The target is a phage tail assembly protein from Campylobacter ureolyticus.

Target sequence: MLKKIELEKIEHIFSDGQRVVLNAPTLAQVRKANNKNDDFDKLTSILVDMSNGAMDEVFINALPISEVTKLNQVVAKFITFDEKN

Starting nanobody, numbered sequentially along the chain: QVKLEESGGGSVQAGGSLRLSCAASGHIHNILAMGWFRQVPGKEREGVARIYSIDSDTWYADSVRDRFTISQDNAKNTVYLQMNSLKLEDTAIYYCTLIDVKPFSPFLTIRVWGQGTQVTVSS

In silico complex, binder last:
Amino acid sequence: MLKKIELEKIEHIFSDGQRVVLNAPTLAQVRKANNKNDDFDKLTSILVDMSNGAMDEVFINALPISEVTKLNQVVAKFITFDEKN
Amino acid sequence: QVKLEESGGGSVQAGGSLRLSCAASGHIHNILAMGWFRQVPGKEREGVARIYSIDSDTWYADSVRDRFTISQDNAKNTVYLQMNSLKLEDTAIYYCTLIDVKPFSPFLTIRVWGQGTQVTVSS
């Protein structure tokens, strides 16, 4: 009987000082995001899930593009370096 | 295309220091990370150090920890590797690498490699 593996997490700080905890995404969350039709919907889906809903779609859609660009890199960091490359 | 230009390689006596530089140019979207790998002929390429653009988070191989320092100048898309207390076993070809991320598409990344620069440590 296997235990759930604890997710790595980080605290992200927006330019206005607001904070959100982002957990490493699960396979299920990545699959859910990949089922969306466009890149913005994929990014929104995975951000909602990684924040456990602390960010919702309304919040994310209202963000300045500069904030979304930073969040995109945070997500990519979790996804790209799940191995020692 | 993205192009990486390494510089600063060369020969040094054991215990000495070298500083490698790598500048990225060309069609770059958003740099996720830059770093260094090294390869001894006949062996597999191994990671040396990496730095993330957004938070300056770093990683080092155990064999170089506390001797090498990676740093970046994001305005110039340039990464530096300060190599101190060099050992004979640090002799290798050092390759700069970069990971670029498509805007708003965190699943789409491209890894780019430099041509490599020789570092030779002698006694």
């Amino acid at each position: 009987m296997l235990k759930k593996i604890e997710l790595e997490k980080i605290e992200h700080i927006f330019s206005d000082g607001q904070r959100v905890v982002l957990n490493a995404p699960t396979l299920a969350q990545v699959r859910k995001a990949n089922n969306k039709n466009d890149d913005f919907d994929k990014l929104t889906s995975i951000l909602v899930d990684m924040s456990n809903g602390a960010m919702d779609e309304v919040f994310i859609n209202a963000l300045p593009i500069s904030e979304v660009t930073k969040l995109n890199q945070v997500v990519a960091k979790f996804i790209t370096f799940d191995e020692k490359n | 295309q993205v192009k990486l230009e390494e510089s600063g390689g060369g020969s040094v006596q054991a215990g000495g220091s070298l500083r490698l530089s790598c500048a990225a140019s060309g069609h770059i979207h958003n740099i996720l990370a830059m770093g260094w790998f090294r390869q001894v002929p006949g062996k597999e390429r191994e990671g040396v150090a990496r730095i993330y653009s957004i938070d300056s988070d770093t990683w080092y191989a155990d064999s170089v920890r506390d001797r090498f320092t990676i740093s970046q100048d994001n305005a110039k898309n340039t990464v530096y590797l300060q190599m101190n207390s060099l050992k004979l076993e640090d002799t290798a070809i050092y390759y700069c690498t970069l990971i670029d991320v498509k805007p708003f598409s965190p699943f789409l990344t491209i890894r780019v490699w430099g041509q490599g620069t020789q570092v030779t440590v002698s006694s």

Nothing here was tested in the laboratory: all structures and effects on binding are computed predictions.

## Round 1

What do Asn30Ser + Trp59Tyr + Phe107Trp do to the starting nanobody?

Prediction: Computed binding goes up, and this variant becomes the current lead. In CDR1, Ser30 hydrogen-bonds to target Gln73, which Asn30 only rested against. In CDR2, Tyr59 reaches target Lys84, whereas Trp59 had no steady partner. The larger Trp107 ring in CDR3 keeps target Ile79 but trades Val30, Ala33 and Ile46 for Lys42. Any of the three replacements could be responsible.

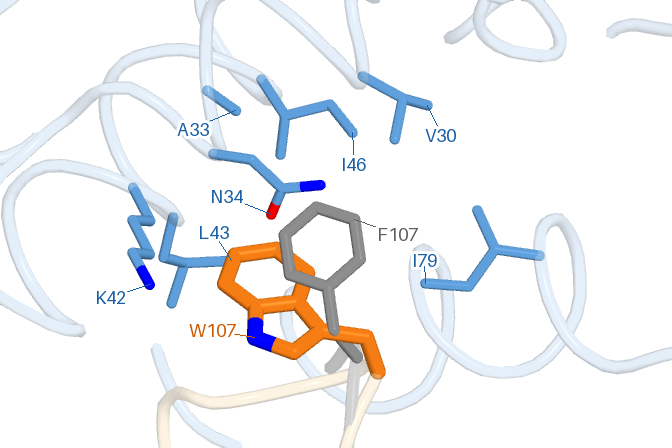
Phe107Trp near target Val30, Lys42 and Ile79, with the old side chain gray, the new one orange and target residues blue. Here and below, any dashes link polar atoms that lie close in one sampled model; a bond that most other predictions lack is treated as absent in the text.

## Round 2

How does the current lead respond to Leu32His + Ser53Asn + Phe104Tyr?

Prediction: The modelled interface deteriorates, so the lead stays. His32 gains a hydrogen bond to target Gln73 but loses leucine's contact with Thr80. Asn53 gives up serine's faint touch on Gln73. Tyr104 keeps the target's Phe40, Leu43, Ile65 and Val68 and adds a backbone hydrogen bond to Asn72. Extra polarity at two greasy positions may cost more than the new bonds return.

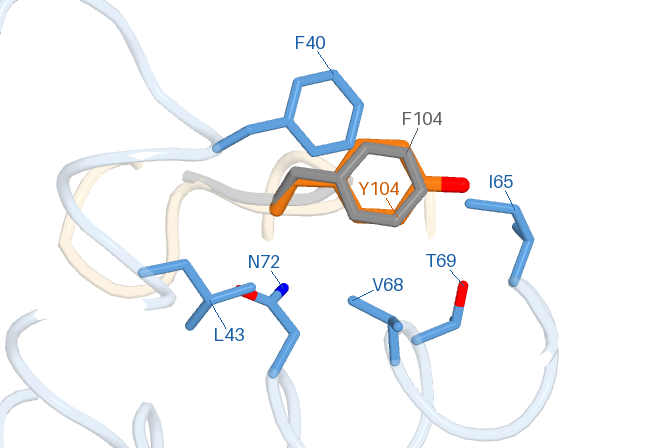
Phe104Tyr beside target Phe40, Leu43, Ile65 and Val68.

## Round 3

What follows from Met34Trp + Ile99Leu?

Prediction: The pair is predicted to be strongly deleterious, and no reliable binding mode emerges. Neither original residue, in CDR1 and CDR3 respectively, touches the target steadily, so lost contacts offer no explanation. Bulky tryptophan might disturb the nanobody's own core.

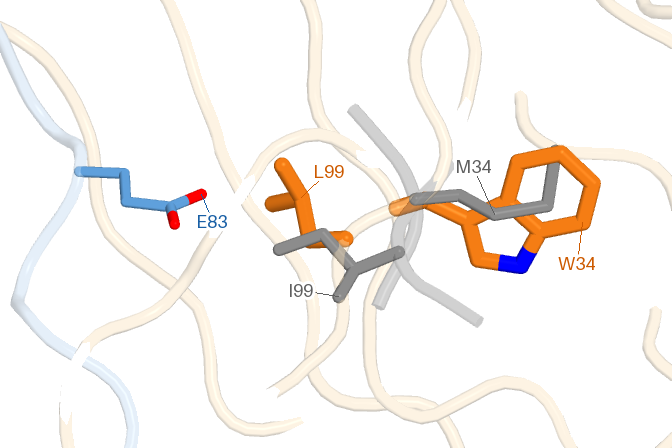
Ile99Leu and Met34Trp, laid onto the lead's pose, with target Glu83.

## Round 4

Where do Arg50Asn + Ile99Val + Pro106Leu take the design?

Prediction: Computed binding drops steeply, and the nanobody cannot be placed with confidence. In the lead, Arg50 of CDR2 forms a salt bridge with target Asp82, while Ile99 has no steady partner. Pro106 of CDR3 nestles among target Leu43, Asn72, Val75, Ala76 and Ile79. Leucine is hydrophobic too, but lacks proline's backbone constraint; its share of the loss is unknown.

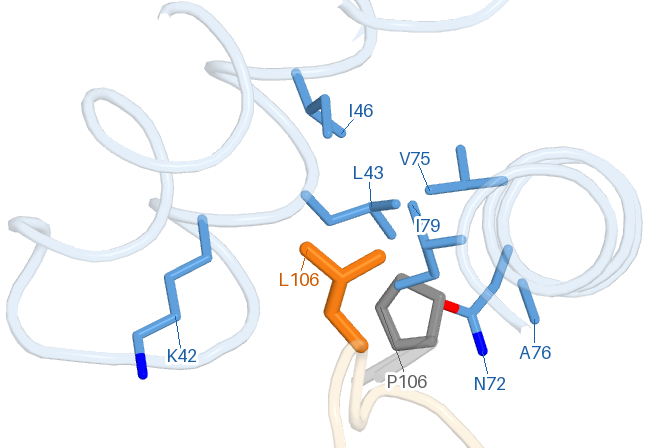
Pro106Leu near target Leu43, Val75, Ala76 and Ile79.

## Round 5

What is the effect of Phe104Gly + Arg111Lys in CDR3?

Prediction: They are predicted to destabilize the complex severely, leaving its arrangement uncertain. Glycine removes the ring that covered target Phe40, Leu43, Ile65 and Val68, and makes the loop more flexible. Lysine retains the charge that paired Arg111 with target Glu83, so position 104 is the likelier cause.

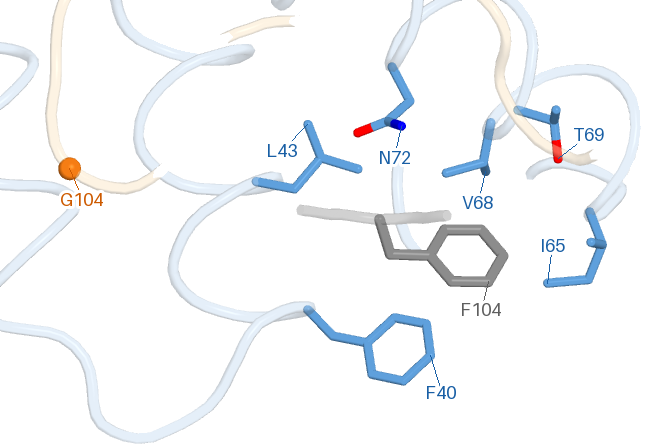
Phe104Gly, laid onto the lead's pose, with target Phe40, Leu43, Ile65 and Val68.

## Round 6

How does Pro106Ser fare on its own?

Prediction: Computed binding goes down. Ser106 makes several hydrogen bonds with target Asn72 and stays against Val75 and Ala76, but loses Leu43 and Ile79. The binder's Phe104 also leaves Leu43. Although binder Trp107 gains target Ala33 and Asn34, polar bonds seem a poor substitute for filling this hydrophobic hollow.

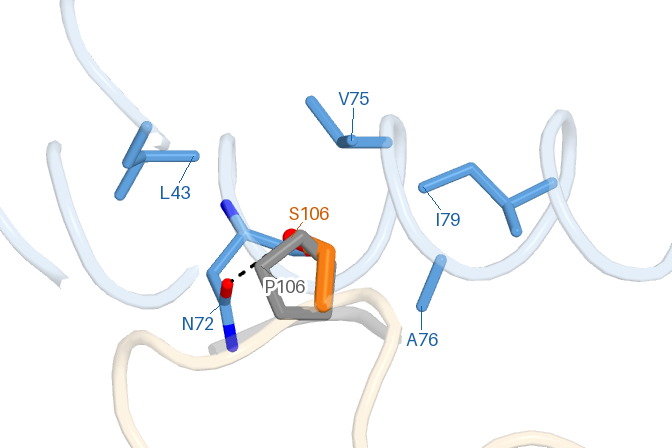
Pro106Ser with target Leu43, Asn72, Val75, Ala76 and Ile79.

## Round 7

What happens with Arg50Asp + Arg111Asn?

Prediction: The change is predicted to be neutral, and the lead is kept. Both salt bridges, to target Asp82 and Glu83, disappear, while binder Tyr59 picks up target Lys77 and Phe81. Those gains may compensate, or charge pairs on this target loop may be worth little, as is common where water competes for them.

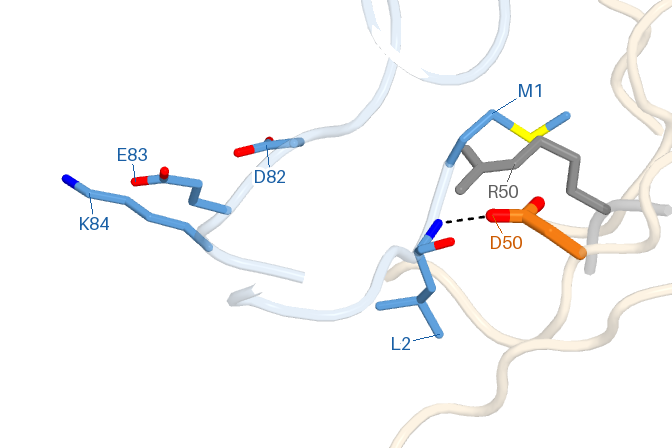
Arg50Asp near target Asp82, Glu83 and Lys84.

## Round 8

What does Lys102Ser do in CDR3?

Prediction: Computed binding rises sharply, making this the current lead. Lys102 paired with target Asp39 in the starting design, but by now offers only a backbone hydrogen bond to Asn72, which serine preserves. Binder Pro103 adds another backbone bond to Asn72, Phe104 trades target Leu43 for Thr69, and Tyr59 gains Phe81. Shedding a long, unpaired charged side chain plausibly lets the loop settle against the helix.

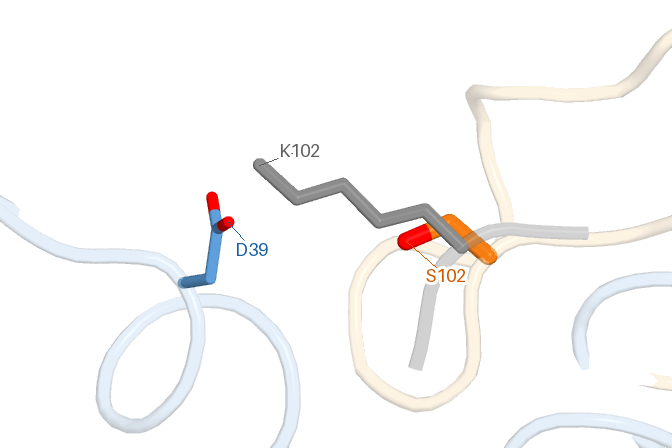
Lys102Ser near target Asp39.

## Round 9

How do Ala33Ser + Ser105Asn affect the new lead?

Prediction: The modelled interface improves, and both replacements are carried forward. Position 33 in CDR1 has no steady target contact before or after. In CDR3, Asn105 lies against target Asp39 instead of hydrogen-bonding to it, and retains the backbone bond to Asn72. Binder Trp107 moves from target Lys42 to Val30, a more hydrophobic partner. That shift may help, but neither replacement can be credited alone.

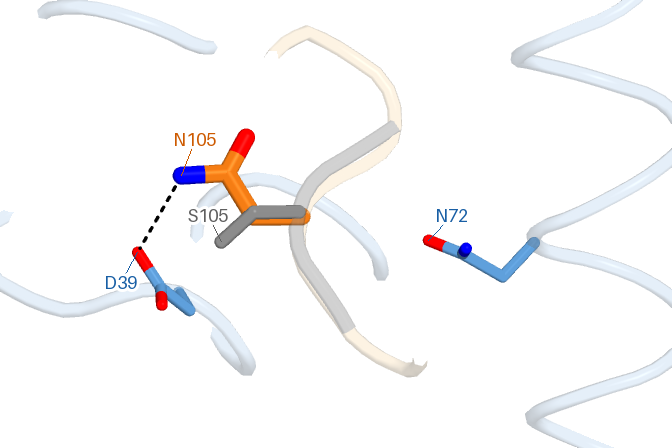
Ser105Asn with target Asp39 and Asn72.

## Round 10

What comes of Asn105Ser + Ile110Lys?

Prediction: This pair is predicted to be deleterious and is dropped. Ser105 restores the hydrogen bond to target Asp39, while CDR3 position 110 stays out of contact. Elsewhere, binder Ile54 loses target Gln73, and framework Phe37 swaps target Asn85 for Glu83. The result fits a preference for asparagine at 105, though the added lysine could equally be responsible.

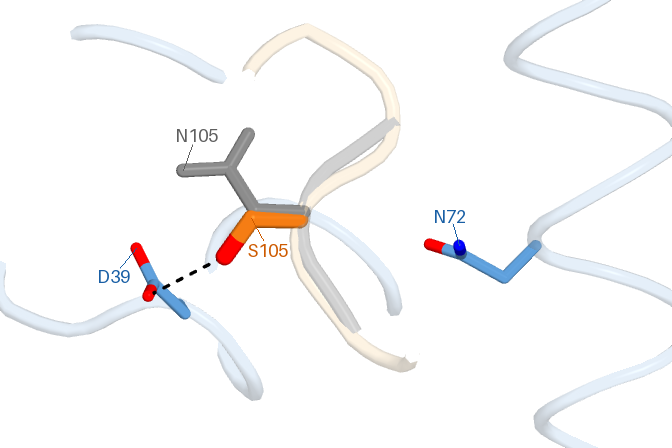
Asn105Ser with target Asp39 and Asn72.

## Round 11

What does Asp55Trp do in CDR2?

Prediction: The modelled interface deteriorates markedly. Tryptophan spreads over target Gln73, Val74 and Lys77, but gives up aspartate's salt bridge to Lys77. Binder Leu32 also loses target Gln73. Matching the lysine's charge with a small side chain apparently matters more here than covering extra surface.

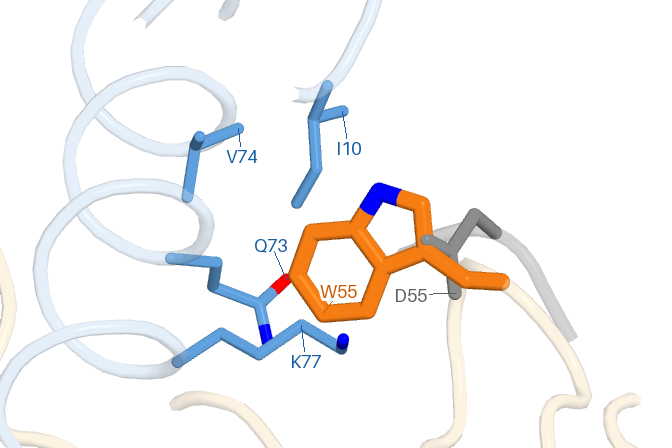
Asp55Trp beside target Gln73, Val74 and Lys77.

## Round 12

How does the lead take Tyr59Ser + Pro103Gln + Pro106Arg?

Prediction: Computed binding falls a long way, with no trustworthy docked structure. Gone are the tyrosine ring that met target Phe81 and two CDR3 prolines, one bonded through its backbone to target Asn72, the other seated in the hydrophobic hollow. Loosening the loop and putting a charge in that hollow could both hurt, but the effects cannot be separated.

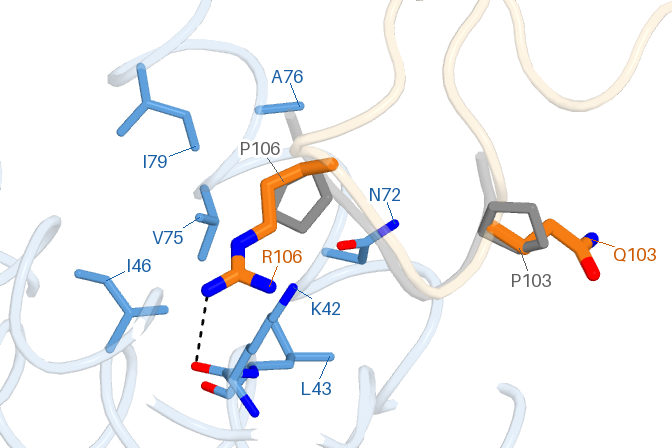
Pro106Arg and Pro103Gln near target Leu43, Asn72, Val75 and Ile79.

## Round 13

What results from Ile54Leu + Tyr59Asn + Asn105Gln?

Prediction: Together they are predicted to destabilize the complex greatly. In CDR2, Leu54 keeps target Lys70 but loses Gln73, and Asn59 no longer reaches Phe81. Gln105 adds a hydrogen bond to target Asp39, yet binder Pro103 loses its bond to Asn72 and Trp107 leaves target Val30. Small losses across the interface probably add up.

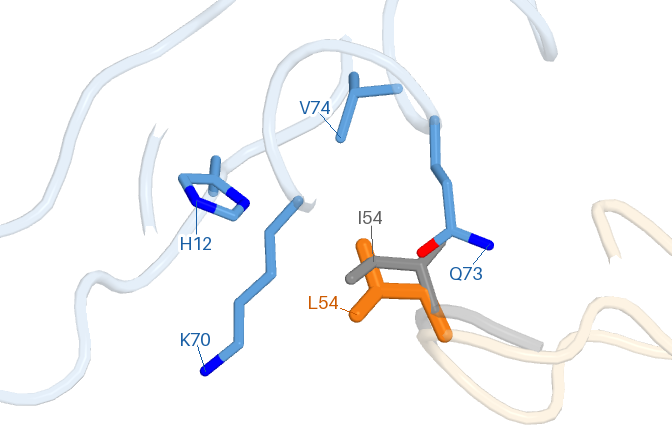
Ile54Leu near target Lys70, Gln73 and Val74.

## Round 14

Which way do Leu32Pro + Phe104Tyr move the design?

Prediction: Computed binding goes down. Leu32 spanned target Gln73, Ala76, Lys77 and Thr80; proline reaches only Ala76, and binder Ile31 loses its backbone hydrogen bond to Gln73. Tyr104 keeps target Phe40, Ile65 and Thr69 but loses Val68. As in round 2, position 32 changes alongside it, so tyrosine's own effect remains unknown.

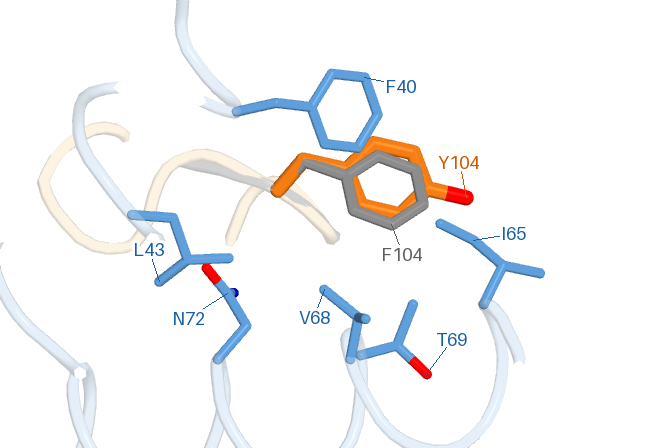
Phe104Tyr beside target Phe40, Ile65, Val68 and Thr69.

## Round 15

What is the consequence of Ser53Pro in CDR2?

Prediction: It is predicted to be highly deleterious. Serine only grazed target Gln73, and proline has no steady contact, yet the whole nanobody shifts. Binder Ile31 and Leu32 both lose Gln73, and Phe37 loses target Asn85. Proline's restricted backbone probably reshapes CDR2, with effects well beyond its own position.

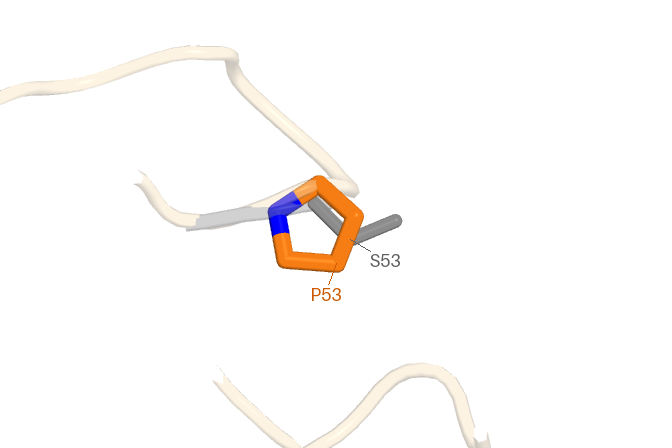
Ser53Pro, with the old binder laid onto the new pose and no target residue near enough to draw.

## Round 16

What do Asn105His + Pro106Phe bring?

Prediction: Computed binding is essentially unchanged, so the lead stands. His105 hydrogen-bonds to target Asp39. Phe106 covers target Leu43, Val75, Ala76 and Ile79, reaches Ile46, and bonds through its backbone to Asn72. Binder Trp107 exchanges target Val30 and Ile79 for Asp39 and Lys42, perhaps cancelling any gain. The hollow appears to accept a large hydrophobic ring, at least alongside His105.

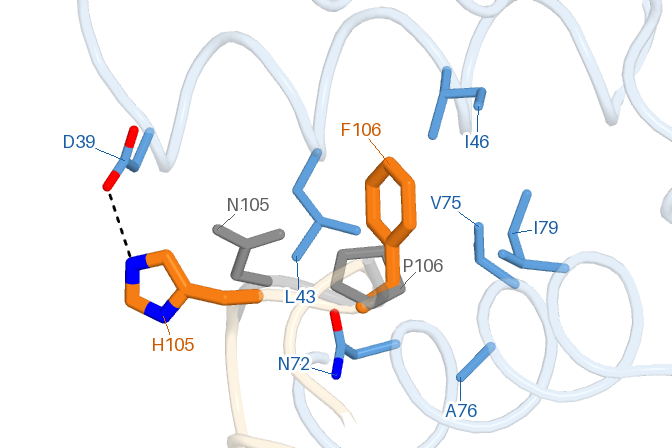
Pro106Phe and Asn105His with target Asp39, Leu43, Ile46 and Ile79.

## Round 17

How does Phe104Asp change the interface?

Prediction: The modelled interface deteriorates badly. Aspartate keeps target Phe40 but loses Ile65, Val68 and Thr69, and brings a negative charge close to target Asp39. Binder Arg111 gains a salt bridge to target Asp82, while Tyr59 loses Phe81. An uncovered hydrophobic patch and charge repulsion are the likely causes.

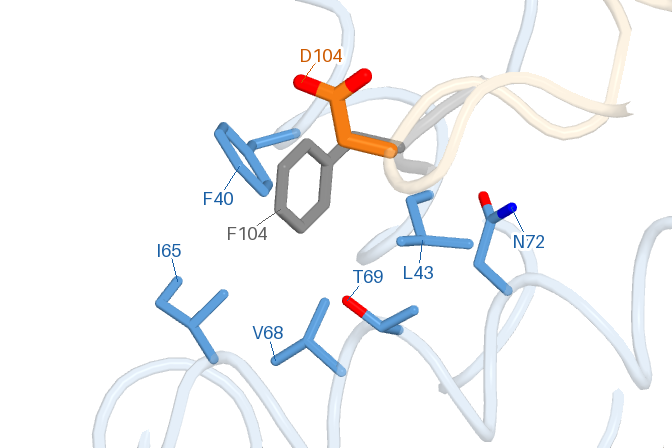
Phe104Asp beside target Phe40, Ile65, Val68 and Thr69.

## The final design and what the predictions favor

The best design overall comes from round 9 and carries Asn30Ser + Ala33Ser + Trp59Tyr + Lys102Ser + Ser105Asn + Phe107Trp. Its interface is modelled with confidence, and its computed binding is far above that of the start.

Final sequence: QVKLEESGGGSVQAGGSLRLSCAASGHIHSILSMGWFRQVPGKEREGVARIYSIDSDTYYADSVRDRFTISQDNAKNTVYLQMNSLKLEDTAIYYCTLIDVSPFNPWLTIRVWGQGTQVTVSS

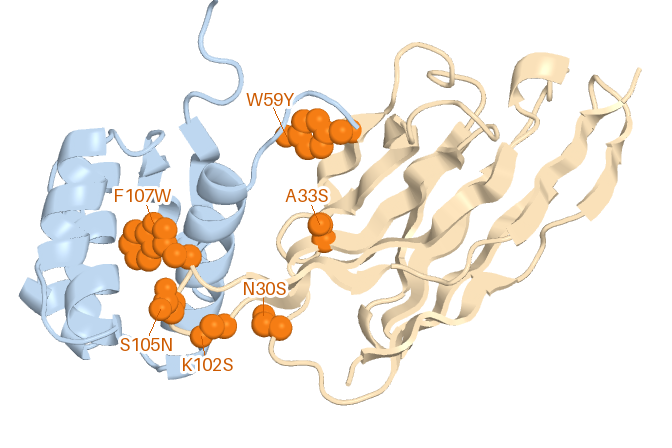
The final complex, with the target pale blue, the binder pale orange and side chains that differ from the start as orange spheres.

The predictions favor a CDR3 that lays hydrophobic rings against the target's helices: Phe104 on target Phe40, Ile65, Val68 and Thr69; Pro106, or possibly phenylalanine, among Leu43, Val75, Ala76 and Ile79; and Trp107 on Val30 and Ile79. Target Asn72 anchors the backbone of binder residues 102, 103 and 105. Small, uncharged serine at 102 is the clearest single gain.

Around this core, the modelled interface favors Leu32 and Ile54 against the helix bearing target Gln73, hydrogen bonds to Gln73 from Ser30 and the Ile31 backbone, and binder Asp55 and Asp57 paired with target Lys77. Binder Tyr59 meets target Phe81, although its contribution is never isolated. The arginine salt bridges to target Asp82 and Glu83 look dispensable.

The predictions argue against charge at binder position 104, serine at 106, tryptophan in place of Asp55, and proline at 53. An extra hydrogen bond seldom seems to repay lost hydrophobic contact, and even residues that scarcely touch the target may hold its binding loops in shape.